A lysine on one strand of the target stood out at this site, flanked in the starting model by aspartates from the binder. The target was an Fe2OG dioxygenase domain-containing protein from Kyanoviridae, possibly a single domain of it, and the binder was a nanobody. All structures and outcomes described here were computed, and none was measured.

Target sequence: MIHDPEFSELIAKMQEKVGAKECYRARCDMTLYNPKGYRHDFHTDAKQPHRVCIYYVNDSDGDTIIMGEDNSIHRVTPKANKMITFNGKHLHTGHSPQLHKCRILINANYSLN

Starting nanobody, numbered sequentially rather than by an antibody scheme: QVQLQESGGGLVQAGGSLRLSCATSTHLKSTDTMAWFRQAPGKEREFVAVLDFGQGSTDYANSVKNRFTISRDNAKNTVYLQMNSLKPEDTAVYYCAALRGPLITTDYDDYDNWGQGTQVTVSS

The two are predicted to dock like this:
Amino acid sequence: MIHDPEFSELIAKMQEKVGAKECYRARCDMTLYNPKGYRHDFHTDAKQPHRVCIYYVNDSDGDTIIMGEDNSIHRVTPKANKMITFNGKHLHTGHSPQLHKCRILINANYSLN
Amino acid sequence: QVQLQESGGGLVQAGGSLRLSCATSTHLKSTDTMAWFRQAPGKEREFVAVLDFGQGSTDYANSVKNRFTISRDNAKNTVYLQMNSLKPEDTAVYYCAALRGPLITTDYDDYDNWGQGTQVTVSS
């Protein structure tokens, strides 16, 4: 699963785009097709203040779901090469794809400053 | 429902500057995101700049980085795009767009509140 110079280069590009001084962690997530649909529990990635940056590797129908301050729901449809960012204080989750084989993304947590 | 109205477009010679304004119908919240997009004749609408009202984070298209600055004036419910060192390639209709929520995105499809646009023409 690892590894390679391309992953590190992407994390550095994402960090530069958001203007962050520090990357706290980064991971690649893959969620497989599920015909019944499955949504993971809402969470934050870390307790310390951070920003979340998600880069989508492929088109999928496994939406990212972000909860606003008034319990409003904001859905993001994955598209290849799309990047989003949001304050890590917001609860979020993902849905398994029901029309695509997988949903692959890079999730990085960066400093706010 | 945010109503948006752009102004400040016009004709300018290459190397010149313009400042676009986007007036909003309501005070923008710390969870709102505002962006500028542009559309040249025969091309798709493309991302220019985005501003997150919570942390003040910004992002820019590579083609305008270091020449354009997005900013806000909360007292006037207005978002600005300062455009310096303008080039003929910057000629387009410029649109402001708003998204209610904490999402910073460069994807046109994520924005559901749009102004009517203002024309910027840069002559050589």
């Amino acid at each position: 699963m690892i590894h390679d110079p391309e992953f590190s280069e992407l994390i550095a590009k994402m960090q530069e785009k958001v203007g962050a001084k520090e990357c706290y962690r980064a991971r690649c997530d893959m969620t497989l097709y599920n015909p019944k649909g499955y949504r993971h529990d809402f969470h934050t990635d870390a307790k310390q203040p951070h920003r979340v940056c998600i880069y989508y590797v492929n088109d999928s129908d496994g939406d990212t779901i972000i909860m606003g301050e008034d319990n409003s729901i904001h859905r993001v449809t994955p598209k290849a090469n799309k990047m989003i960012t949001f304050n890590g204080k917001h609860l979020h989750t993902g849905h398994s794809p029901q029309l695509h084989k997988c949903r692959i993304l890079i999730n990085a947590n960066y400093s706010l400053n | 429902q945010v109503q948006l109205q752009e102004s400040g477009g016009g004709l300018v010679q290459a190397g010149g500057s313009l400042r676009l304004s986007c007036a909003t119908s309501t005070h923008l919240k710390s969870t709102d995101t505002m962006a500028w997009f542009r559309q040249a004749p025969g091309k798709e609408r493309e991302f220019v700049a985005v501003l997150d009202f919570g942390q003040g984070s910004t992002d820019y298209a590579n083609s305008v980085k270091n020449r354009f600055t997005i900013s806000r004036d909360n007292a006037k419910n207005t978002v600005y795009l300062q455009m310096n060192s303008l080039k003929p390639e910057d000629t387009a209709v410029y649109y402001c767009a708003a998204l209610r929520g904490p999402l910073i995105t460069t994807d046109y499809d994520d924005y559901d509140n749009w102004g009517q646009g203002t024309q910027v023409t840069v002559s050589s």

That lysine, Lys82, formed salt bridges with Asp107 and Asp110 of the binder's CDR3, while target Lys79 paired with Asp107 and Asp109. Earlier in CDR3, Pro102, Leu103 and Ile104 lay along the target's strands. CDR2 reached target Lys17 and Arg51, and CDR1 met target Glu69. Each mutant was built from the best design so far, called the reference, and compared with it.

The T105S and D110S changes together seemed to hurt predicted binding badly. In CDR3, Thr105 had only grazed target Lys82, Met83 and Ile84, whereas Asp110 had paired with Lys82. The mutant could not be placed reliably on the target. Losing the charge was a plausible cause, but the substitutions could not be separated.

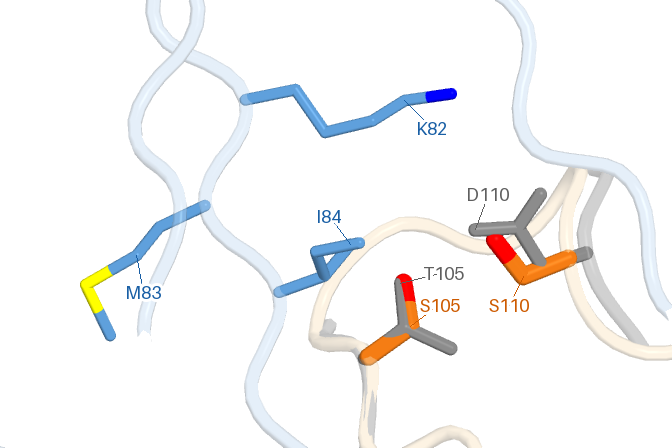
T105S and D110S near target Lys82, Met83 and Ile84, with old side chains gray, new ones orange and target residues blue. These views use one predicted model apiece and draw its polar contacts as dashes; only those that persist from model to model count as bonds in the text.

P102L with D110E appeared strongly detrimental to predicted binding. Binder Pro102 had rested against target His74 and His90, and no dependable model of the new complex emerged. Glutamate kept the charge facing Lys82, so its extra length, the loss of proline's rigidity or leucine's bulk may have been responsible.

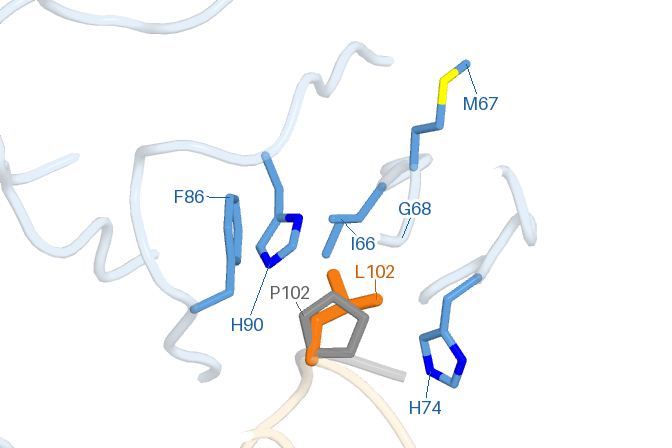
P102L among target Ile66, Gly68, His74 and His90.

The bottom line on D107Q was much poorer predicted binding. Binder Asp107 had lain against target Lys79 and Lys82, forming salt bridges with both, and with glutamine the binding mode became uncertain. A longer, neutral amide can hydrogen-bond but cannot offset the lysines' charge, which suggested that this site needed an acid.

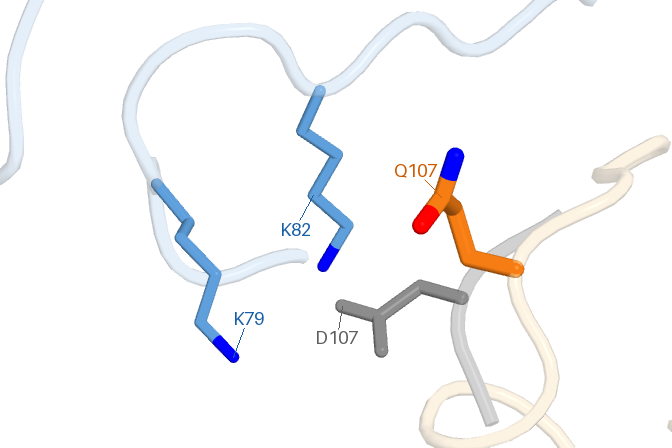
D107Q beside target Lys79 and Lys82.

In the T105I mutant, modelled recognition of the target was far poorer. Binder Thr105 had barely reached the target strand from Lys82 to Ile84, yet isoleucine left no trustworthy complex. Such faint contacts did not explain the loss; threonine may have helped shape CDR3.

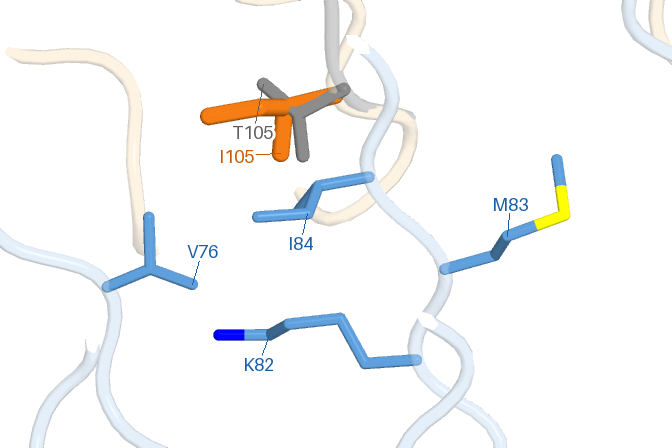
T105I near target Val76, Lys82, Met83 and Ile84.

Under D109Y, interaction with the target was predicted to be disfavoured. Binder Asp109 had formed a salt bridge with target Lys79, which a neutral aromatic ring could not replace, and the mutant's position was unresolved. The penalty was smaller than for D107Q, perhaps because Asp107 remained to partner that lysine.

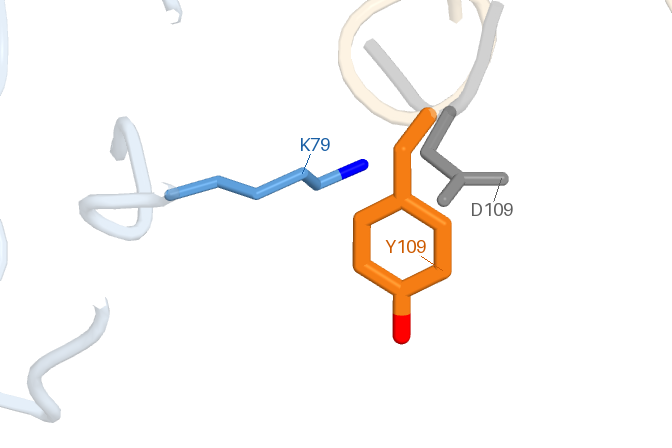
D109Y beside target Lys79.

Modelling suggested that, upon T58V and T105V, the binder lost much of its affinity. Thr58 in CDR2 had brushed target Lys17, and Thr105 was similarly peripheral; the mutant had no credible placement. Valine keeps threonine's shape but lacks its hydroxyl, hinting that a polar group mattered at one or both positions.

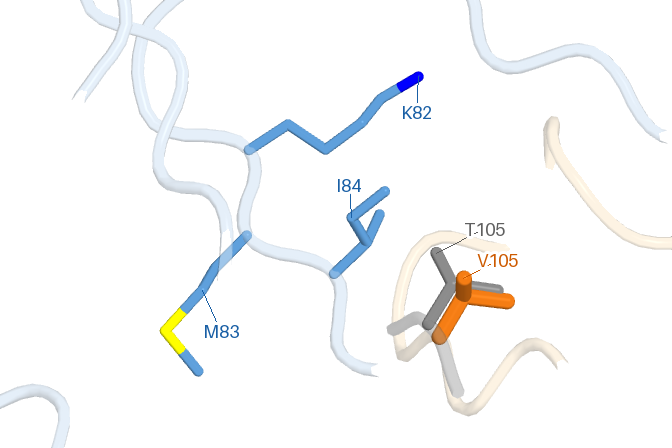
T105V near target Lys82, Met83 and Ile84.

The S57Y change seemed to help predicted binding. Ser57 in CDR2 had hydrogen-bonded to target Arg51. Tyrosine instead settled against target Val18 and Thr85, while binder Gln55 took up a hydrogen bond to Arg51. The ring probably covered nonpolar surface beyond serine's reach without leaving the arginine unpartnered. This mutant became the reference.

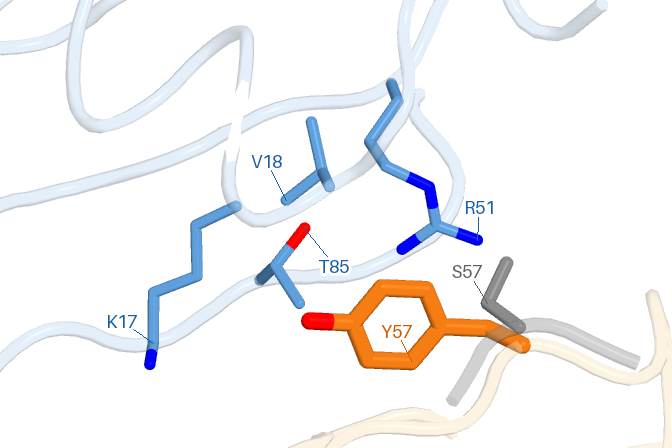
S57Y among target Lys17, Val18, Arg51 and Thr85.

I104L with D107E appeared highly detrimental to predicted binding. Binder Ile104 had leaned on target Thr85 and shared a backbone hydrogen bond with it, while Asp107 had engaged Lys79 and Lys82. Both substitutions were conservative, yet no reliable complex was found. Leucine's different branching or glutamate's longer reach may have spoiled a close fit.

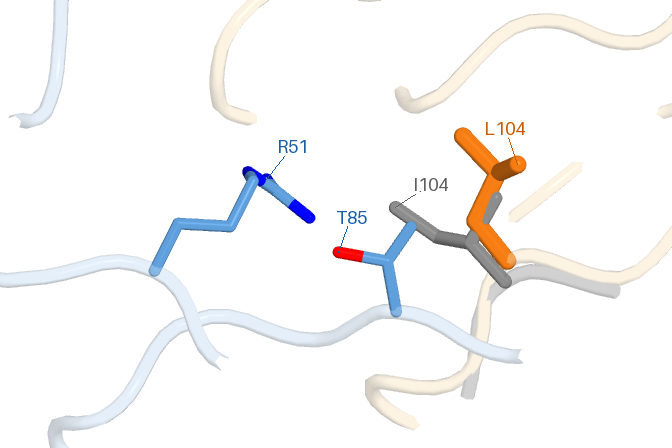
I104L beside target Arg51 and Thr85.

For Y57S with D109T, the bottom line was poorer predicted binding. The binder gave up both the ring that had covered target Val18 and Thr85 and the acid that had paired with Lys79, and its orientation became doubtful. The loss agreed with the earlier single substitutions at these positions.

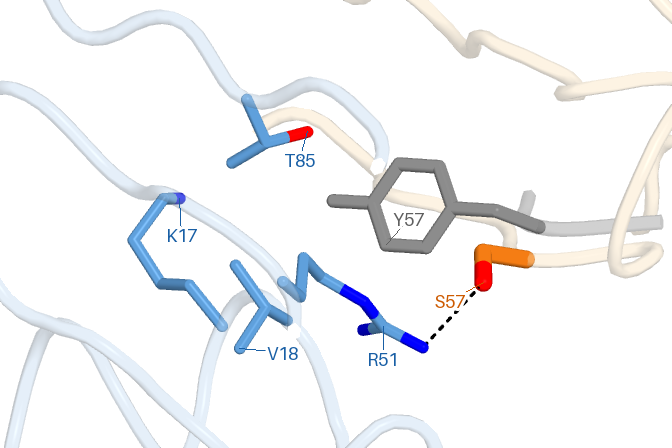
Y57S among target Lys17, Val18, Arg51 and Thr85.

In the mutant carrying S30G and D110G, predicted recognition was much poorer. Ser30 in CDR1 had only skimmed target Glu69, whereas Asp110 had held Lys82. No convincing complex remained. The missing salt bridge was one likely cause, though the glycines could also have loosened their loops.

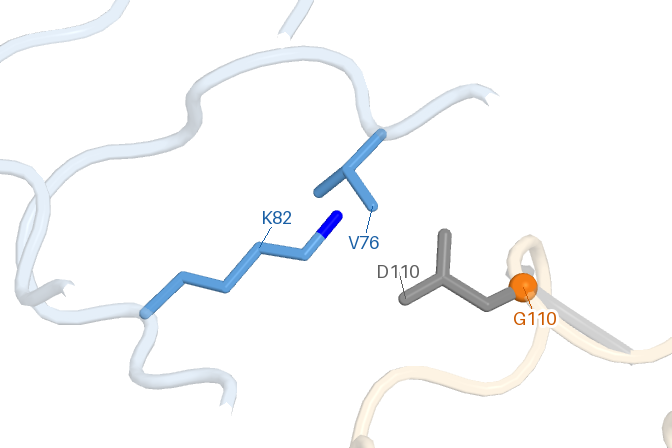
D110G near target Val76 and Lys82.

Under P102G and T105S, the modelled interaction was strongly disfavoured. Binder Pro102 had nestled against target Gly68, His74 and His90, with Thr105 lightly touching Lys82 and Ile84. The mutant could not be positioned with confidence. All the CDR3 acids remained, so lost surface contact or a more flexible loop seemed the likelier explanation.

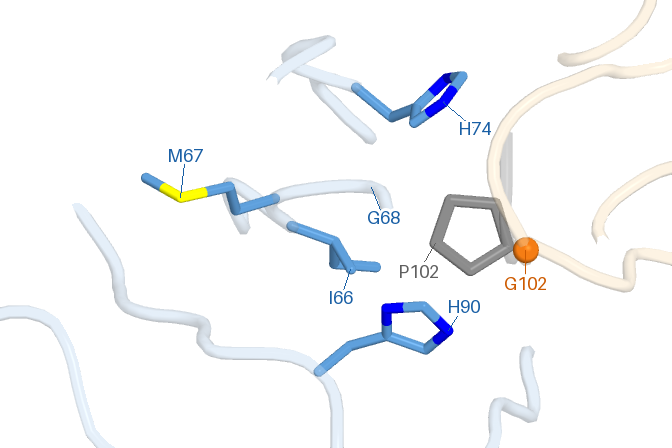
P102G among target Ile66, Gly68, His74 and His90.

Upon T31S and Q55D, modelling suggested that the binder gained substantial affinity. In CDR2, Gln55 had hydrogen-bonded to target Arg51 and Asn87; aspartate kept the bond to Asn87 and formed a salt bridge with Arg51. In CDR1, Ser31 merely grazed target Glu69 and Asp70, where threonine had pressed against Glu69, and binder Pro102 lost contact with His74. The new charge pair was the most plausible source of the gain, although it was not tested alone. Both substitutions entered the reference.

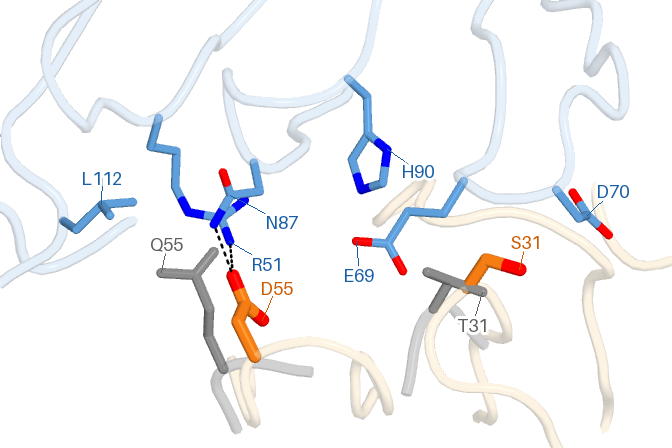
Q55D and T31S with target Arg51, Asn87, Glu69 and Asp70.

The P102H and I104W changes seemed to hurt predicted binding severely. Binder Pro102 had sat against target His90 and Ile104 against Thr85, and the mutant gave no dependable arrangement. Large rings may have crowded this stretch of CDR3 and kept its backbone from pairing with the target strand.

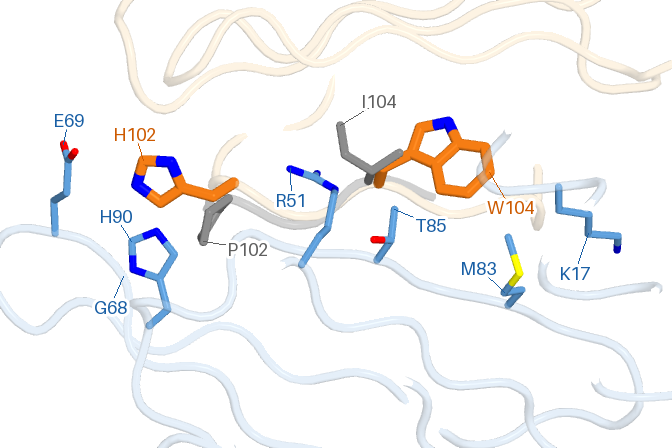
P102H and I104W near target Gly68, Glu69, His90 and Thr85.

P102T with L103H appeared very detrimental to predicted binding. Binder Thr102 still met target His90. His103 kept leucine's contact with target Val76 but exchanged Ile84 for Ile66 and Phe86, and binder Asp107 lost its salt bridge to Lys82. A polar ring probably suited this hydrophobic patch poorly and may have shifted the loop, though threonine could have contributed.

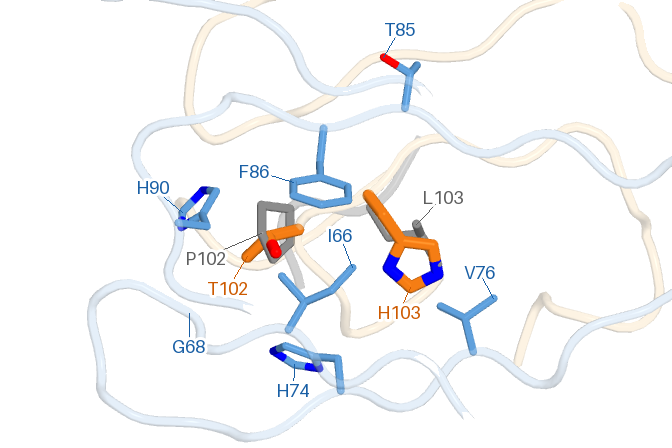
L103H and P102T among target Ile66, Val76, Phe86 and His90.

The bottom line on S30K with P102N was improved predicted binding. Binder Ser30 had hydrogen-bonded to target Glu69; lysine lay along that residue and formed salt bridges with it and Asp70. Binder Asn102 kept proline's contact with His90, added Gly68 and Glu69, and hydrogen-bonded to the Glu69 backbone. Elsewhere, binder Ser31 and Asp107 settled against Glu69 and Lys79 respectively, and Tyr57 traded its Thr85 contact for a hydrogen bond to the Val18 backbone. A positive charge and an amide both seemed suited to this acidic turn, and the pair was carried into the reference.

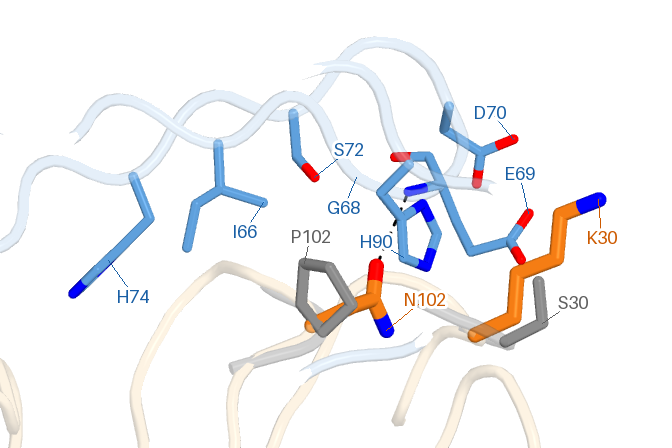
P102N and S30K with target Gly68, Glu69, Asp70 and His90.

In the mutant with T105N and D107G, modelled recognition was far poorer. Binder Asn105 made firmer contact with target Ile84 than threonine had, and Leu103 reached His74, but Gly107 had no lasting contact with the target. The added contacts apparently could not make up for releasing Lys79 and Lys82, consistent with D107Q.

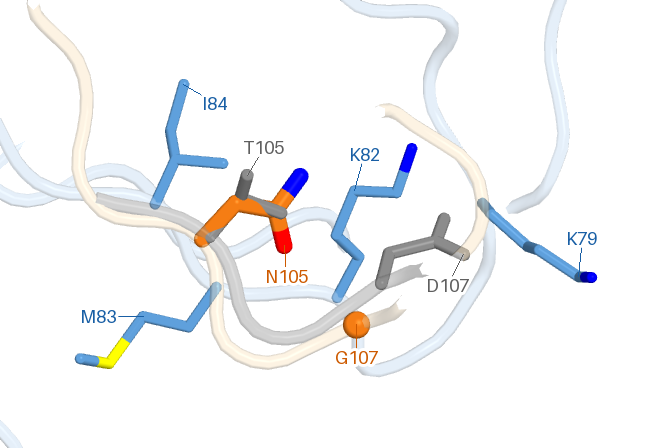
T105N and D107G near target Lys79, Lys82 and Ile84.

Under Y57I and I104V, interaction was predicted to be heavily disfavoured. Binder Ile57 still touched target Arg51 but lost tyrosine's contact and hydrogen bond with Val18. Val104 preserved both the backbone bond and the contact with Thr85, while binder Asp55 and Leu103 gained contacts with Asn87 and His74 respectively. The visible losses pointed to position 57, although the smaller valine could not be excluded.

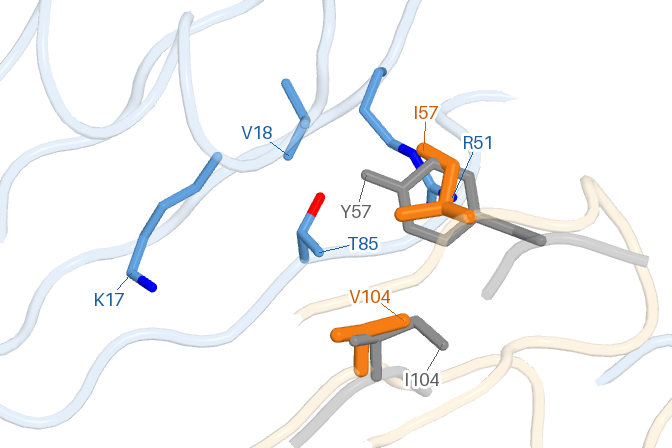
I104V and Y57I among target Val18, Arg51 and Thr85.

Modelling suggested that, upon K30S and N102V, the binder lost a great deal of affinity. Binder Ser30 offered a hydrogen bond to target Glu69 in place of the salt bridges to Glu69 and Asp70. Val102 retained only His90, its side chain being unable to hydrogen-bond. The accompanying gains at binder Ser31, Tyr57 and Asp107 were also reversed, and Tyr57 returned to Thr85. This supported the value of Lys30 and Asn102 as a pair without dividing the credit.

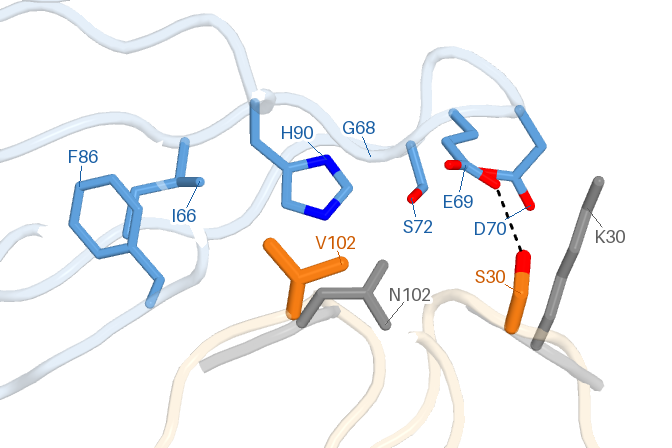
N102V and K30S with target Gly68, Glu69, Asp70 and His90.

The best design overall carried S30K, T31S, Q55D, S57Y and P102N. Its predicted binding was far better than that of the start, and its interface was modelled with confidence.

Final sequence: QVQLQESGGGLVQAGGSLRLSCATSTHLKKSDTMAWFRQAPGKEREFVAVLDFGDGYTDYANSVKNRFTISRDNAKNTVYLQMNSLKPEDTAVYYCAALRGNLITTDYDDYDNWGQGTQVTVSS

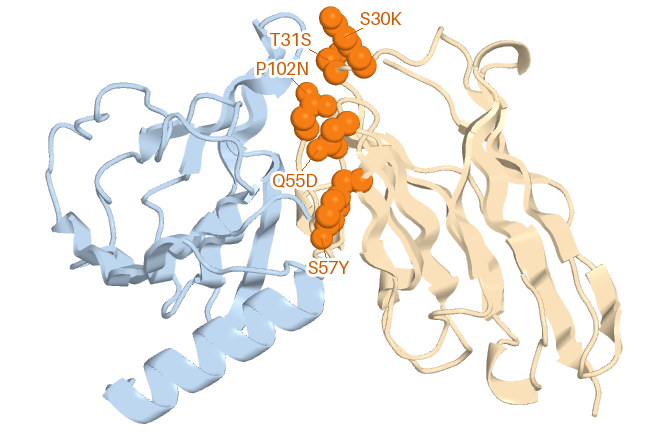
The final complex, with the target pale blue, the binder pale orange and side chains that differ from the start as orange spheres.

The predictions favoured a binder that matched each charged patch of this target. That meant aspartates at binder positions 107, 109 and 110 for target Lys79 and Lys82, with the clearest evidence at 107, and aspartates at 55 and 59 for Arg51 and Lys17, the latter never varied. The target's Glu69 and Asp70 turn was best served by lysine at 30 together with asparagine at 102. Between the charges, the models preferred tyrosine at 57 against Val18, leucine at 103 on Val76 and Ile84, and isoleucine at 104 with its backbone paired to Thr85. They also favoured keeping threonine at 105, despite its faint contacts. Neutralising the CDR3 acids was disfavoured, as were mutants that lengthened them or placed rings at 102 to 104, though those last changes were only seen in combination with others.